Biochemist: The site on this DinB-like domain-containing protein is mostly helical, with greasy side chains lying among charged and polar ones. How does a nanobody cover the first kind while satisfying the second?

The target sequence is: MWAGRNTTGHSIYGEDQMTLNEFLEDAFNVEHEYLMDALGDLKPDELMWRAGPEANPIGWILWHMTRVEDMWFQFFIQRQTEIWARDGWDEKFGLPARDNGFDHTPEQVAAFPAYNLSEMLQYGEFVRAATLSYLKTVTPEQMDEVPRDARPEMSVGRIFRQVIGEIYQHQGHIAYLKGLMRDAK

The starting nanobody is: EVKLVESGGGLVQPGGSLRLSCAASGGSFDYTFMGWYRQTPGKQRDLVADIIGKSYTNYGDSVKGRFTISRDNTKNTVYLQMNSLKPEDTAVYYCARRDLVVVDGKVVEIYYWGQGTQVTVSS

Computed backbone of the complex, before any changes:
């Protein structure tokens, strides 16, 4: 246990201390592993199974969490077109370019279509790669910047915490729903 | 660094079966995007099947229901089981791995290809 480092968190003796950016990258990478494990052997008829009329199915949750990450890092922070529309994923799935499920009613969730999970996971790979690419450019000073004046509480750092919280929360929902669904059969 | 080696091609009669194998080395294998593509002379490579994660698959329309892609992460190997083969399945079959990398601030795809294995379906 040795603590020789400068104010940026870099160790003067090597790689024995984690920076904030390294912590965030690790959190994203671990979430991805957990998500892939939770999805595991999900069958096509399980994707849109609902526990009840107020419950969100796994397929909606996966789409929603991926769309939200895309929106926060591409659109909200960087003022870029979301990867969803930019690269034609909306057209591939036959889904709206600007919908991410925010404020969906139970009826809208019930009407949400099944999709090819491999293609949705490929979209997710592009979104995550872009998130991590952006993270590599962020300095400690930029973590405190507020991208939009209309949302002064949403600094860059706060957005990272928001997204990490949501993706871990939703990954947990997916894991739980899969178990619940398999027990109900 | 990434190396892909296909095997299992050959000559088969219509209605027959073949199983292609693709041994991967170099880099992490689990969860990666892997696929099988095929090419006839004068045409672009067409997707046959792909797999991401443990078992999430996608198939080209002409092979759906007849071909099955799978992976064995303990052997770093991807398979293509081809059943009910037809003459139009005759092609060179390529194993592929797709990685995402950042070039000049943009996310881009990089494909690694095997050498290809010939499949010929003929009476």
């Amino acid at each position: 246990m040795w603590a020789g480092r400068n104010t940026t968190g870099h160790s003067i003796y090597g790689e024995d201390q984690m920076t904030l950016n390294e912590f965030l990258e690790d959190a994203f990478n671990v979430e991805h592993e957990y998500l892939m494990d939770a999805l595991g052997d999900l069958k096509p008829d399980e994707l849109m199974w609902r526990a009840g009329p107020e419950a969100n199915p796994i397929g909606w949750i996966l789409w929603h969490m991926t769309r939200v990450e895309d929106m926060w890092f591409q659109f909200f922070i960087q003022r870029q077109t979301e990867i969803w529309a930019r690269d034609g994923w909306d057209e591939k799935f036959g889904l709206p370019a600007r919908d991410n499920g925010f404020d969906h009613t139970p009826e809208q969730v019930a009407a949400f279509p099944a999709y090819n999970l491999s293609e949705m996971l490929q979209y997710g790979e592009f979104v995550r790669a872009a998130t991590l690419s952006y993270l590599k450019t962020v300095t400690p000073e930029q973590m405190d910047e507020v991208p939009r004046d209309a949302r002064p509480e949403m600094s860059v750092g706060r957005i990272f915490r928001q997204v990490i919280g949501e993706i871990y929360q939703h990954q947990g929902h997916i894991a739980y729903l899969k178990g619940l669904m398999r027990d109900a059969k | 660094e990434v190396k892909l080696v296909e095997s299992g091609g050959g000559l088969v009669q219509p209605g027959g079966s073949l199983r292609l194998s693709c041994a991967a080395s170099g880099g992490s294998f689990d969860y990666t995007f892997m696929g099988w593509y095929r090419q006839t002379p004068g045409k672009q490579r067409d997707l046959v099947a792909d797999i991401i994660g443990k078992s999430y698959t996608n198939y080209g329309d002409s092979v759906k229901g007849r071909f099955t892609i799978s992976r064995d992460n303990t052997k770093n190997t991807v398979y293509l089981q081809m059943n009910s083969l037809k003459p139009e399945d005759t092609a060179v079959y390529y194993c592929a791995r797709r990685d995402l990398v950042v070039v000049d601030g943009k996310v881009v795809e990089i494909y690694y290809w095997g050498q290809g294995t010939q499949v010929t379906v003929s009476s």

Structural biologist: We can compare mutants, bearing in mind that every structure and outcome here is computed rather than measured. Numbering runs sequentially along each chain, without an antibody scheme.

Biochemist: What happens with Tyr56Leu in CDR2 and Arg98Lys in CDR3?

Structural biologist: Predicted binding is greatly reduced. In the starting design, Tyr56 lies against target Leu39, Gly40, Leu117, Ser118 and Leu121 and hydrogen-bonds to the target backbone, while Arg98 forms a salt bridge with target Glu125. The mutant cannot be placed reliably, and this pair alone doesn't show which substitution is responsible.

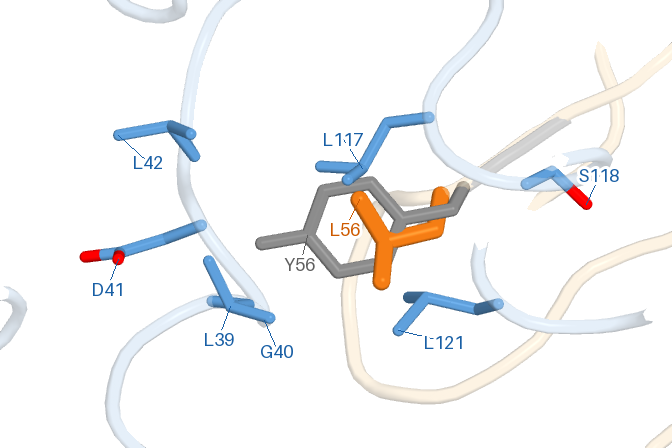
Tyr56Leu, with the old side chain gray, the new one orange, and target residues including Leu39, Leu117 and Leu121 blue. Throughout, dashed lines are the polar contacts of just the one model drawn; some don't hold up in repeat predictions, and the text doesn't count them.

Biochemist: And Arg98Lys alone?

Structural biologist: It is expected to be a much weaker binder than the start, so the leucine's effect remains unknown. Lysine keeps the positive charge, but pairing with target Glu125 may need arginine's longer reach and broad guanidinium group.

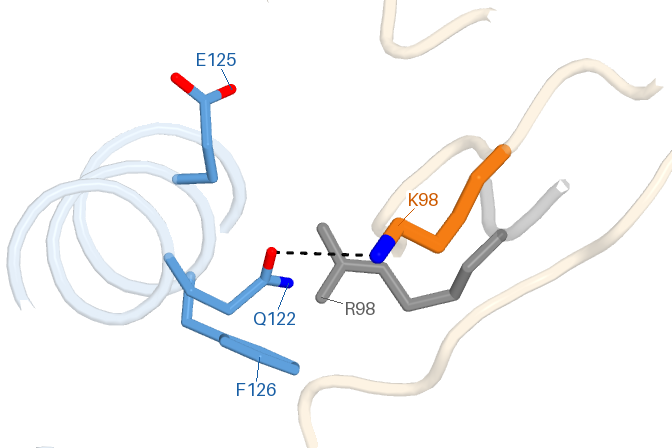
Arg98Lys beside target Gln122, Glu125 and Phe126.

Biochemist: What about Tyr31Val in CDR1?

Structural biologist: That mutant is predicted to bind far more weakly. Tyr31 rests on target Met36 and hydrogen-bonds to Asp37. Valine has no hydroxyl and is probably too short to replace the ring.

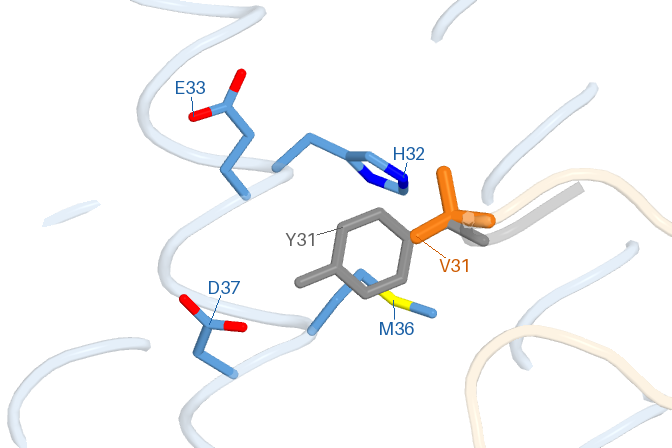
Tyr31Val laid onto the earlier design's pose, near target Met36 and Asp37.

Biochemist: How does Tyr56Phe fare with Lys106Arg in CDR3?

Structural biologist: Predicted binding is improved, making this the best design so far. Phe56 gives up the hydrogen bonds to the backbone of target Leu39, Gly40 and Leu42 but covers the same leucine-rich patch, suggesting that the ring matters more than the hydroxyl. Neither residue at binder position 106 touches the target consistently, and binder Asn58 loses its hydrogen bond to target Asn116. The contacts don't explain the gain, and neither substitution can take sole credit.

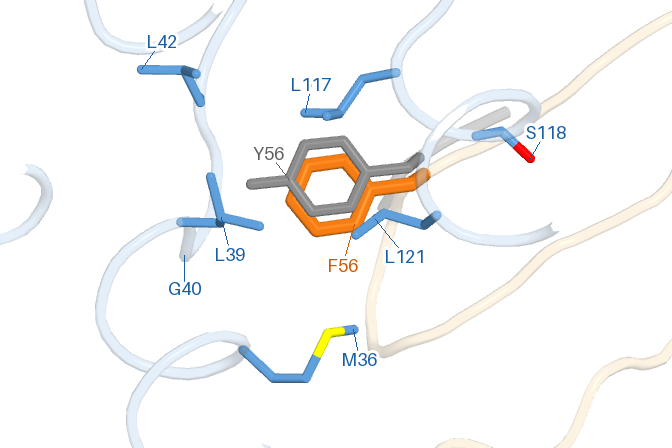
Tyr56Phe among target Leu39, Gly40, Leu117, Ser118 and Leu121.

Biochemist: On that background, what do Phe33Asn in CDR1 and Leu100Val in CDR3 do?

Structural biologist: Together they sharply reduce predicted binding. Beforehand, Phe33 leans on target Gln122, and Leu100 on target Glu125, Phe126 and Ala129. Both substitutions remove nonpolar surface, but no dependable model of the complex shows which matters.

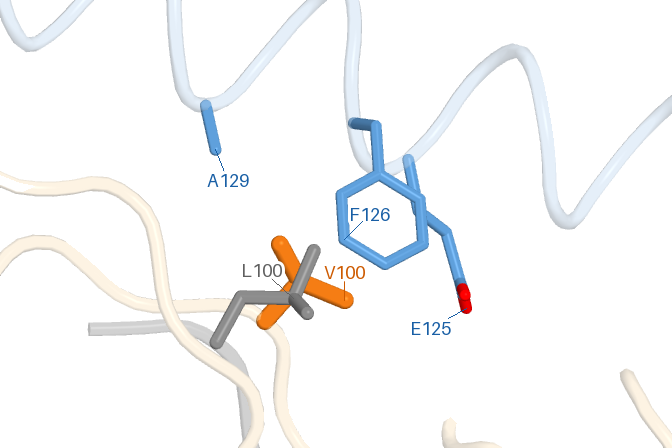
Leu100Val with target Glu125, Phe126 and Ala129.

Biochemist: And Ile52Glu with Phe56Ser, both in CDR2?

Structural biologist: This is expected to be a far weaker binder. Ile52 contacts target Ser118, Leu121 and Glu125, next to the patch under Phe56. Glutamate could bring a repelling charge close to Glu125, while serine would leave the leucines uncovered. Either might be enough.

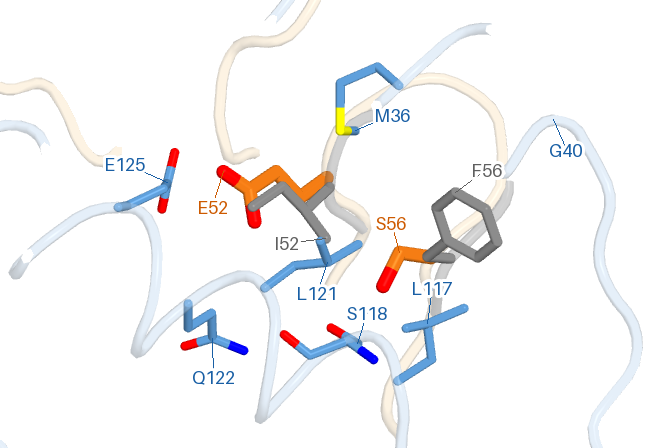
Ile52Glu and Phe56Ser laid onto the earlier pose, with target Leu117, Ser118, Leu121 and Glu125.

Biochemist: What does Phe56Gln do by itself?

Structural biologist: Predicted binding is greatly reduced, and no convincing bound arrangement emerges. A flexible, polar amide is presumably a poor replacement for a flat hydrophobic ring against target Leu39, Leu117 and Leu121.

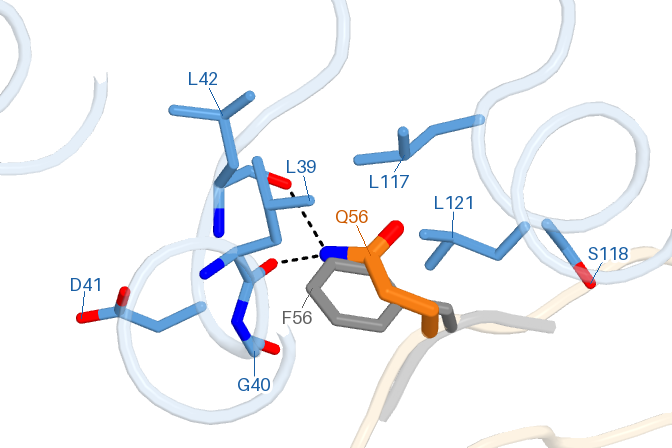
Phe56Gln near target Leu39, Gly40, Leu117 and Leu121.

Biochemist: And Leu100His?

Structural biologist: The mutant is predicted to bind much more weakly. Its placement is uncertain, but histidine's rigid, polar ring may fit badly where leucine meets target Glu125, Phe126 and Ala129.

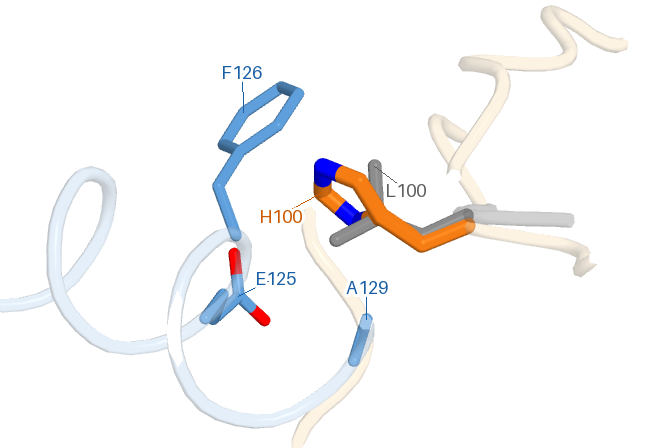
Leu100His overlaid on the earlier pose, beside target Glu125, Phe126 and Ala129.

Biochemist: How about Phe33Gln with Asn58Lys in CDR2?

Structural biologist: A much weaker binder is expected. Glutamine replaces the ring against target Gln122 with a polar group. Asn58 only grazes target Asn116, Ser118 and Glu119, and any attraction between lysine and that glutamate appears insufficient to rescue the pair. Their separate effects are unresolved.

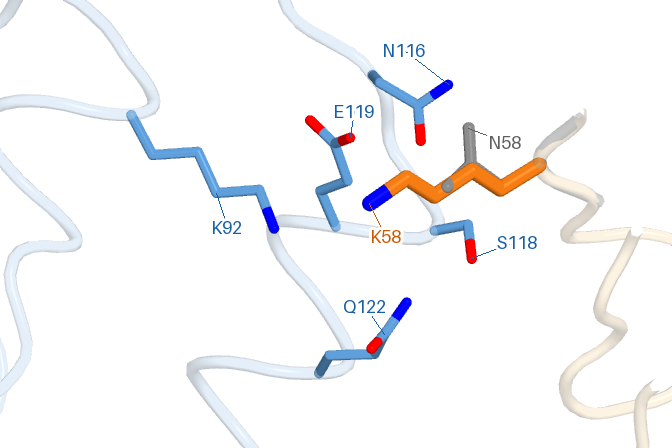
Asn58Lys overlaid on the earlier pose, near target Asn116, Ser118 and Glu119.

Biochemist: What about Leu100Val alone?

Structural biologist: It is predicted to bind more tightly and is carried forward. Val100 still touches target Glu125 and Phe126, though no longer Ala129, and binder Arg98 gains a hydrogen bond to target Gln122. The smaller side chain may let its neighbours settle. This also points to Phe33Asn as the likely liability in the earlier pairing.

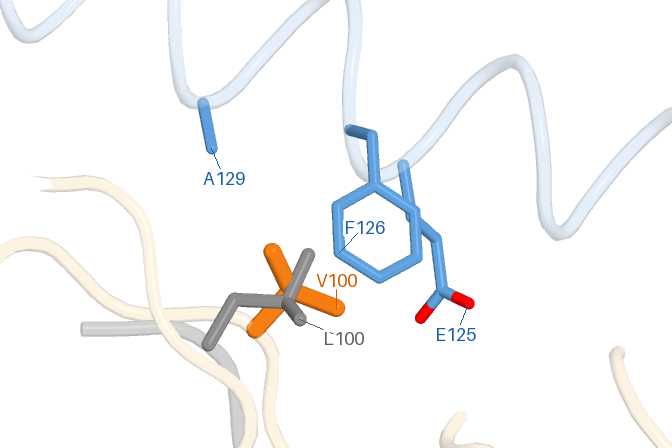
Leu100Val beside target Glu125, Phe126 and Ala129.

Biochemist: What follows from Phe56Val with Glu109Tyr in CDR3?

Structural biologist: Predicted binding is reduced by a wide margin, with no trustworthy placement. Valine probably covers too little of the target's leucine patch, and tyrosine might crowd target Phe126, which Glu109 touches. The two effects can't be separated.

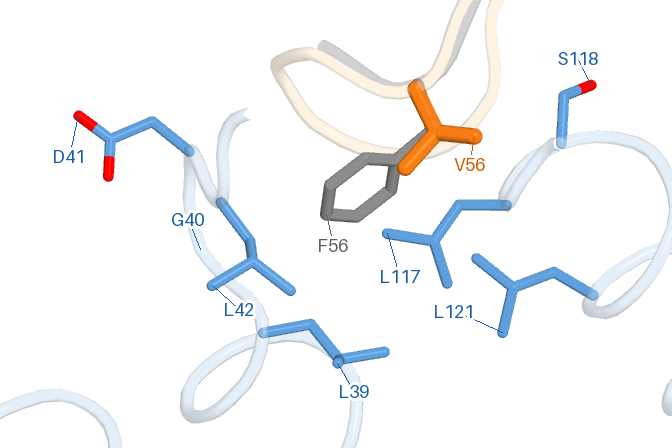
Phe56Val laid onto the earlier pose, among target Leu39, Leu42, Leu117 and Leu121.

Biochemist: And Phe33Leu with Glu109Pro?

Structural biologist: This mutant is expected to be a stronger binder and becomes the best design so far. Leu33 keeps the contact with target Gln122, and Pro109 the one with Phe126. Elsewhere, binder Tyr31 now reaches target His32, while binder Ser55 hydrogen-bonds to the backbone of target Gly40, which Phe56 also touches again. Leucine preserves nonpolar character and proline may steady CDR3, but the gain belongs to the pair.

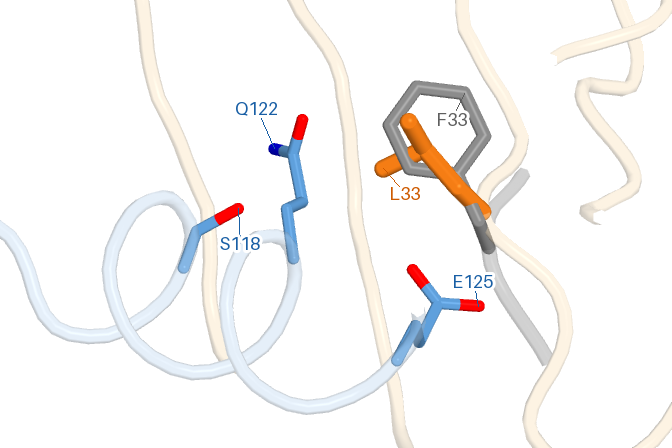
Phe33Leu with target Ser118, Gln122 and Glu125.

Biochemist: What does Gly53Tyr do in CDR2?

Structural biologist: Predicted binding is improved, and the tyrosine stays. Glycine scarcely reaches target Met36, whereas Tyr53 lies against His32, Met36 and Leu121 and hydrogen-bonds to His32. Binder Val107 also gains a backbone hydrogen bond to target Arg86. Filling that space apparently outweighs the losses: binder Tyr31 leaves His32 and Met36, and binder Asp50 loses its hydrogen bond to target Ser118.

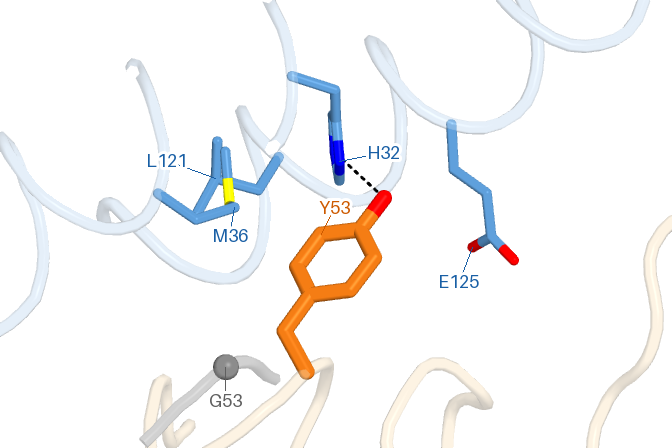
Gly53Tyr among target His32, Met36, Leu121 and Glu125.

Biochemist: How does Pro109Lys compare?

Structural biologist: It is predicted to bind more weakly. Lysine still touches target Phe126, and binder Val102 gains contact with target Ser133. However, binder Ile52 loses target Leu121 and Glu125, and Val107 loses its bond to target Arg86. Proline may therefore help through loop shape, which could affect how the whole nanobody sits.

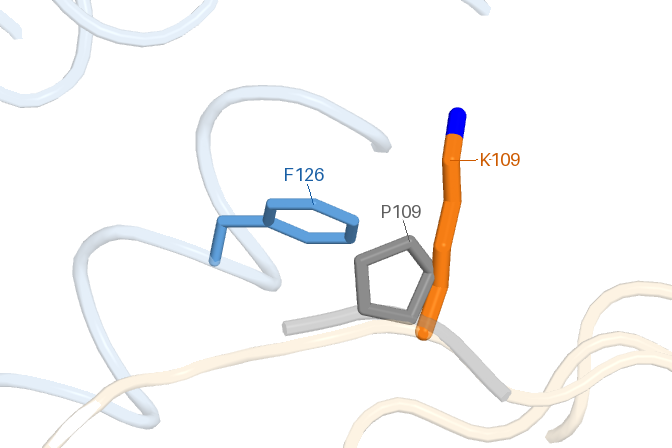
Pro109Lys beside target Phe126.

Biochemist: And Val100Gln?

Structural biologist: Predicted binding is reduced. Gln100 touches target Phe126 and Ala129 but not Glu125. Binder Arg98 trades its salt bridge with Glu125 for a hydrogen bond to target Gln122, while binder Ile52 and Val107 lose target Leu121 and Phe126, respectively. The longer, polar side chain seems to unsettle the surrounding interface.

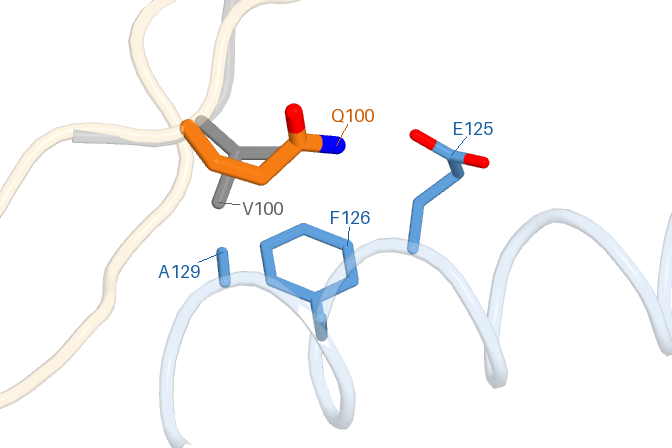
Val100Gln with target Glu125, Phe126 and Ala129.

Biochemist: Which design comes out best overall?

Structural biologist: The one carrying Phe33Leu, Gly53Tyr, Tyr56Phe, Leu100Val, Lys106Arg and Glu109Pro. It is predicted to bind far more tightly than the start, with a confidently modelled interface.

Its sequence is: EVKLVESGGGLVQPGGSLRLSCAASGGSFDYTLMGWYRQTPGKQRDLVADIIYKSFTNYGDSVKGRFTISRDNTKNTVYLQMNSLKPEDTAVYYCARRDVVVVDGRVVPIYYWGQGTQVTVSS

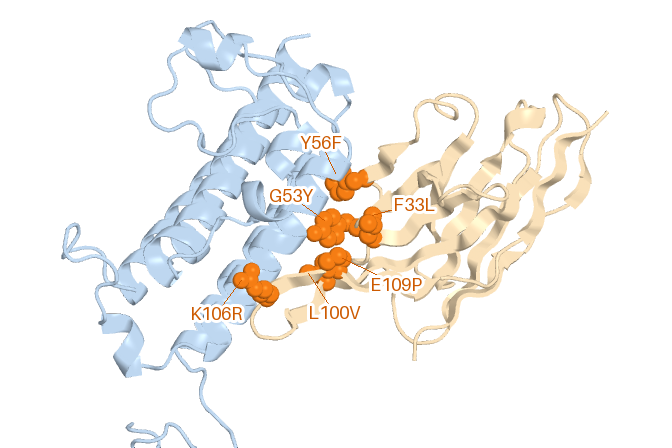
The whole final complex, with the target pale blue, the binder pale orange, and side chains that differ from the start as orange spheres.

Biochemist: So what does this target want from a binder?

Structural biologist: In CDR2, the predictions favor aromatic rings: Phe56 over target Leu39, Leu117 and Leu121, and Tyr53 against target His32 and Met36, with nonpolar Ile52 alongside. In CDR3, they favor Arg98 paired with target Glu125, and compact hydrophobic residues, Val100, Val107 and Pro109, around target Phe126. In CDR1, position 33 seems to suit a nonpolar side chain against target Gln122, and tyrosine is preferred to valine at 31, at least in the starting design.

They disfavor lysine at binder positions 98 and 109, histidine or glutamine at 100, and glutamine at 56. Small side chains at 56, polar ones at 33 and an acid at 52 also look risky, though they appear only in pairs. Arg106 has no demonstrated benefit of its own and sits near the like charge of target Arg86, so it is a feature to copy with caution.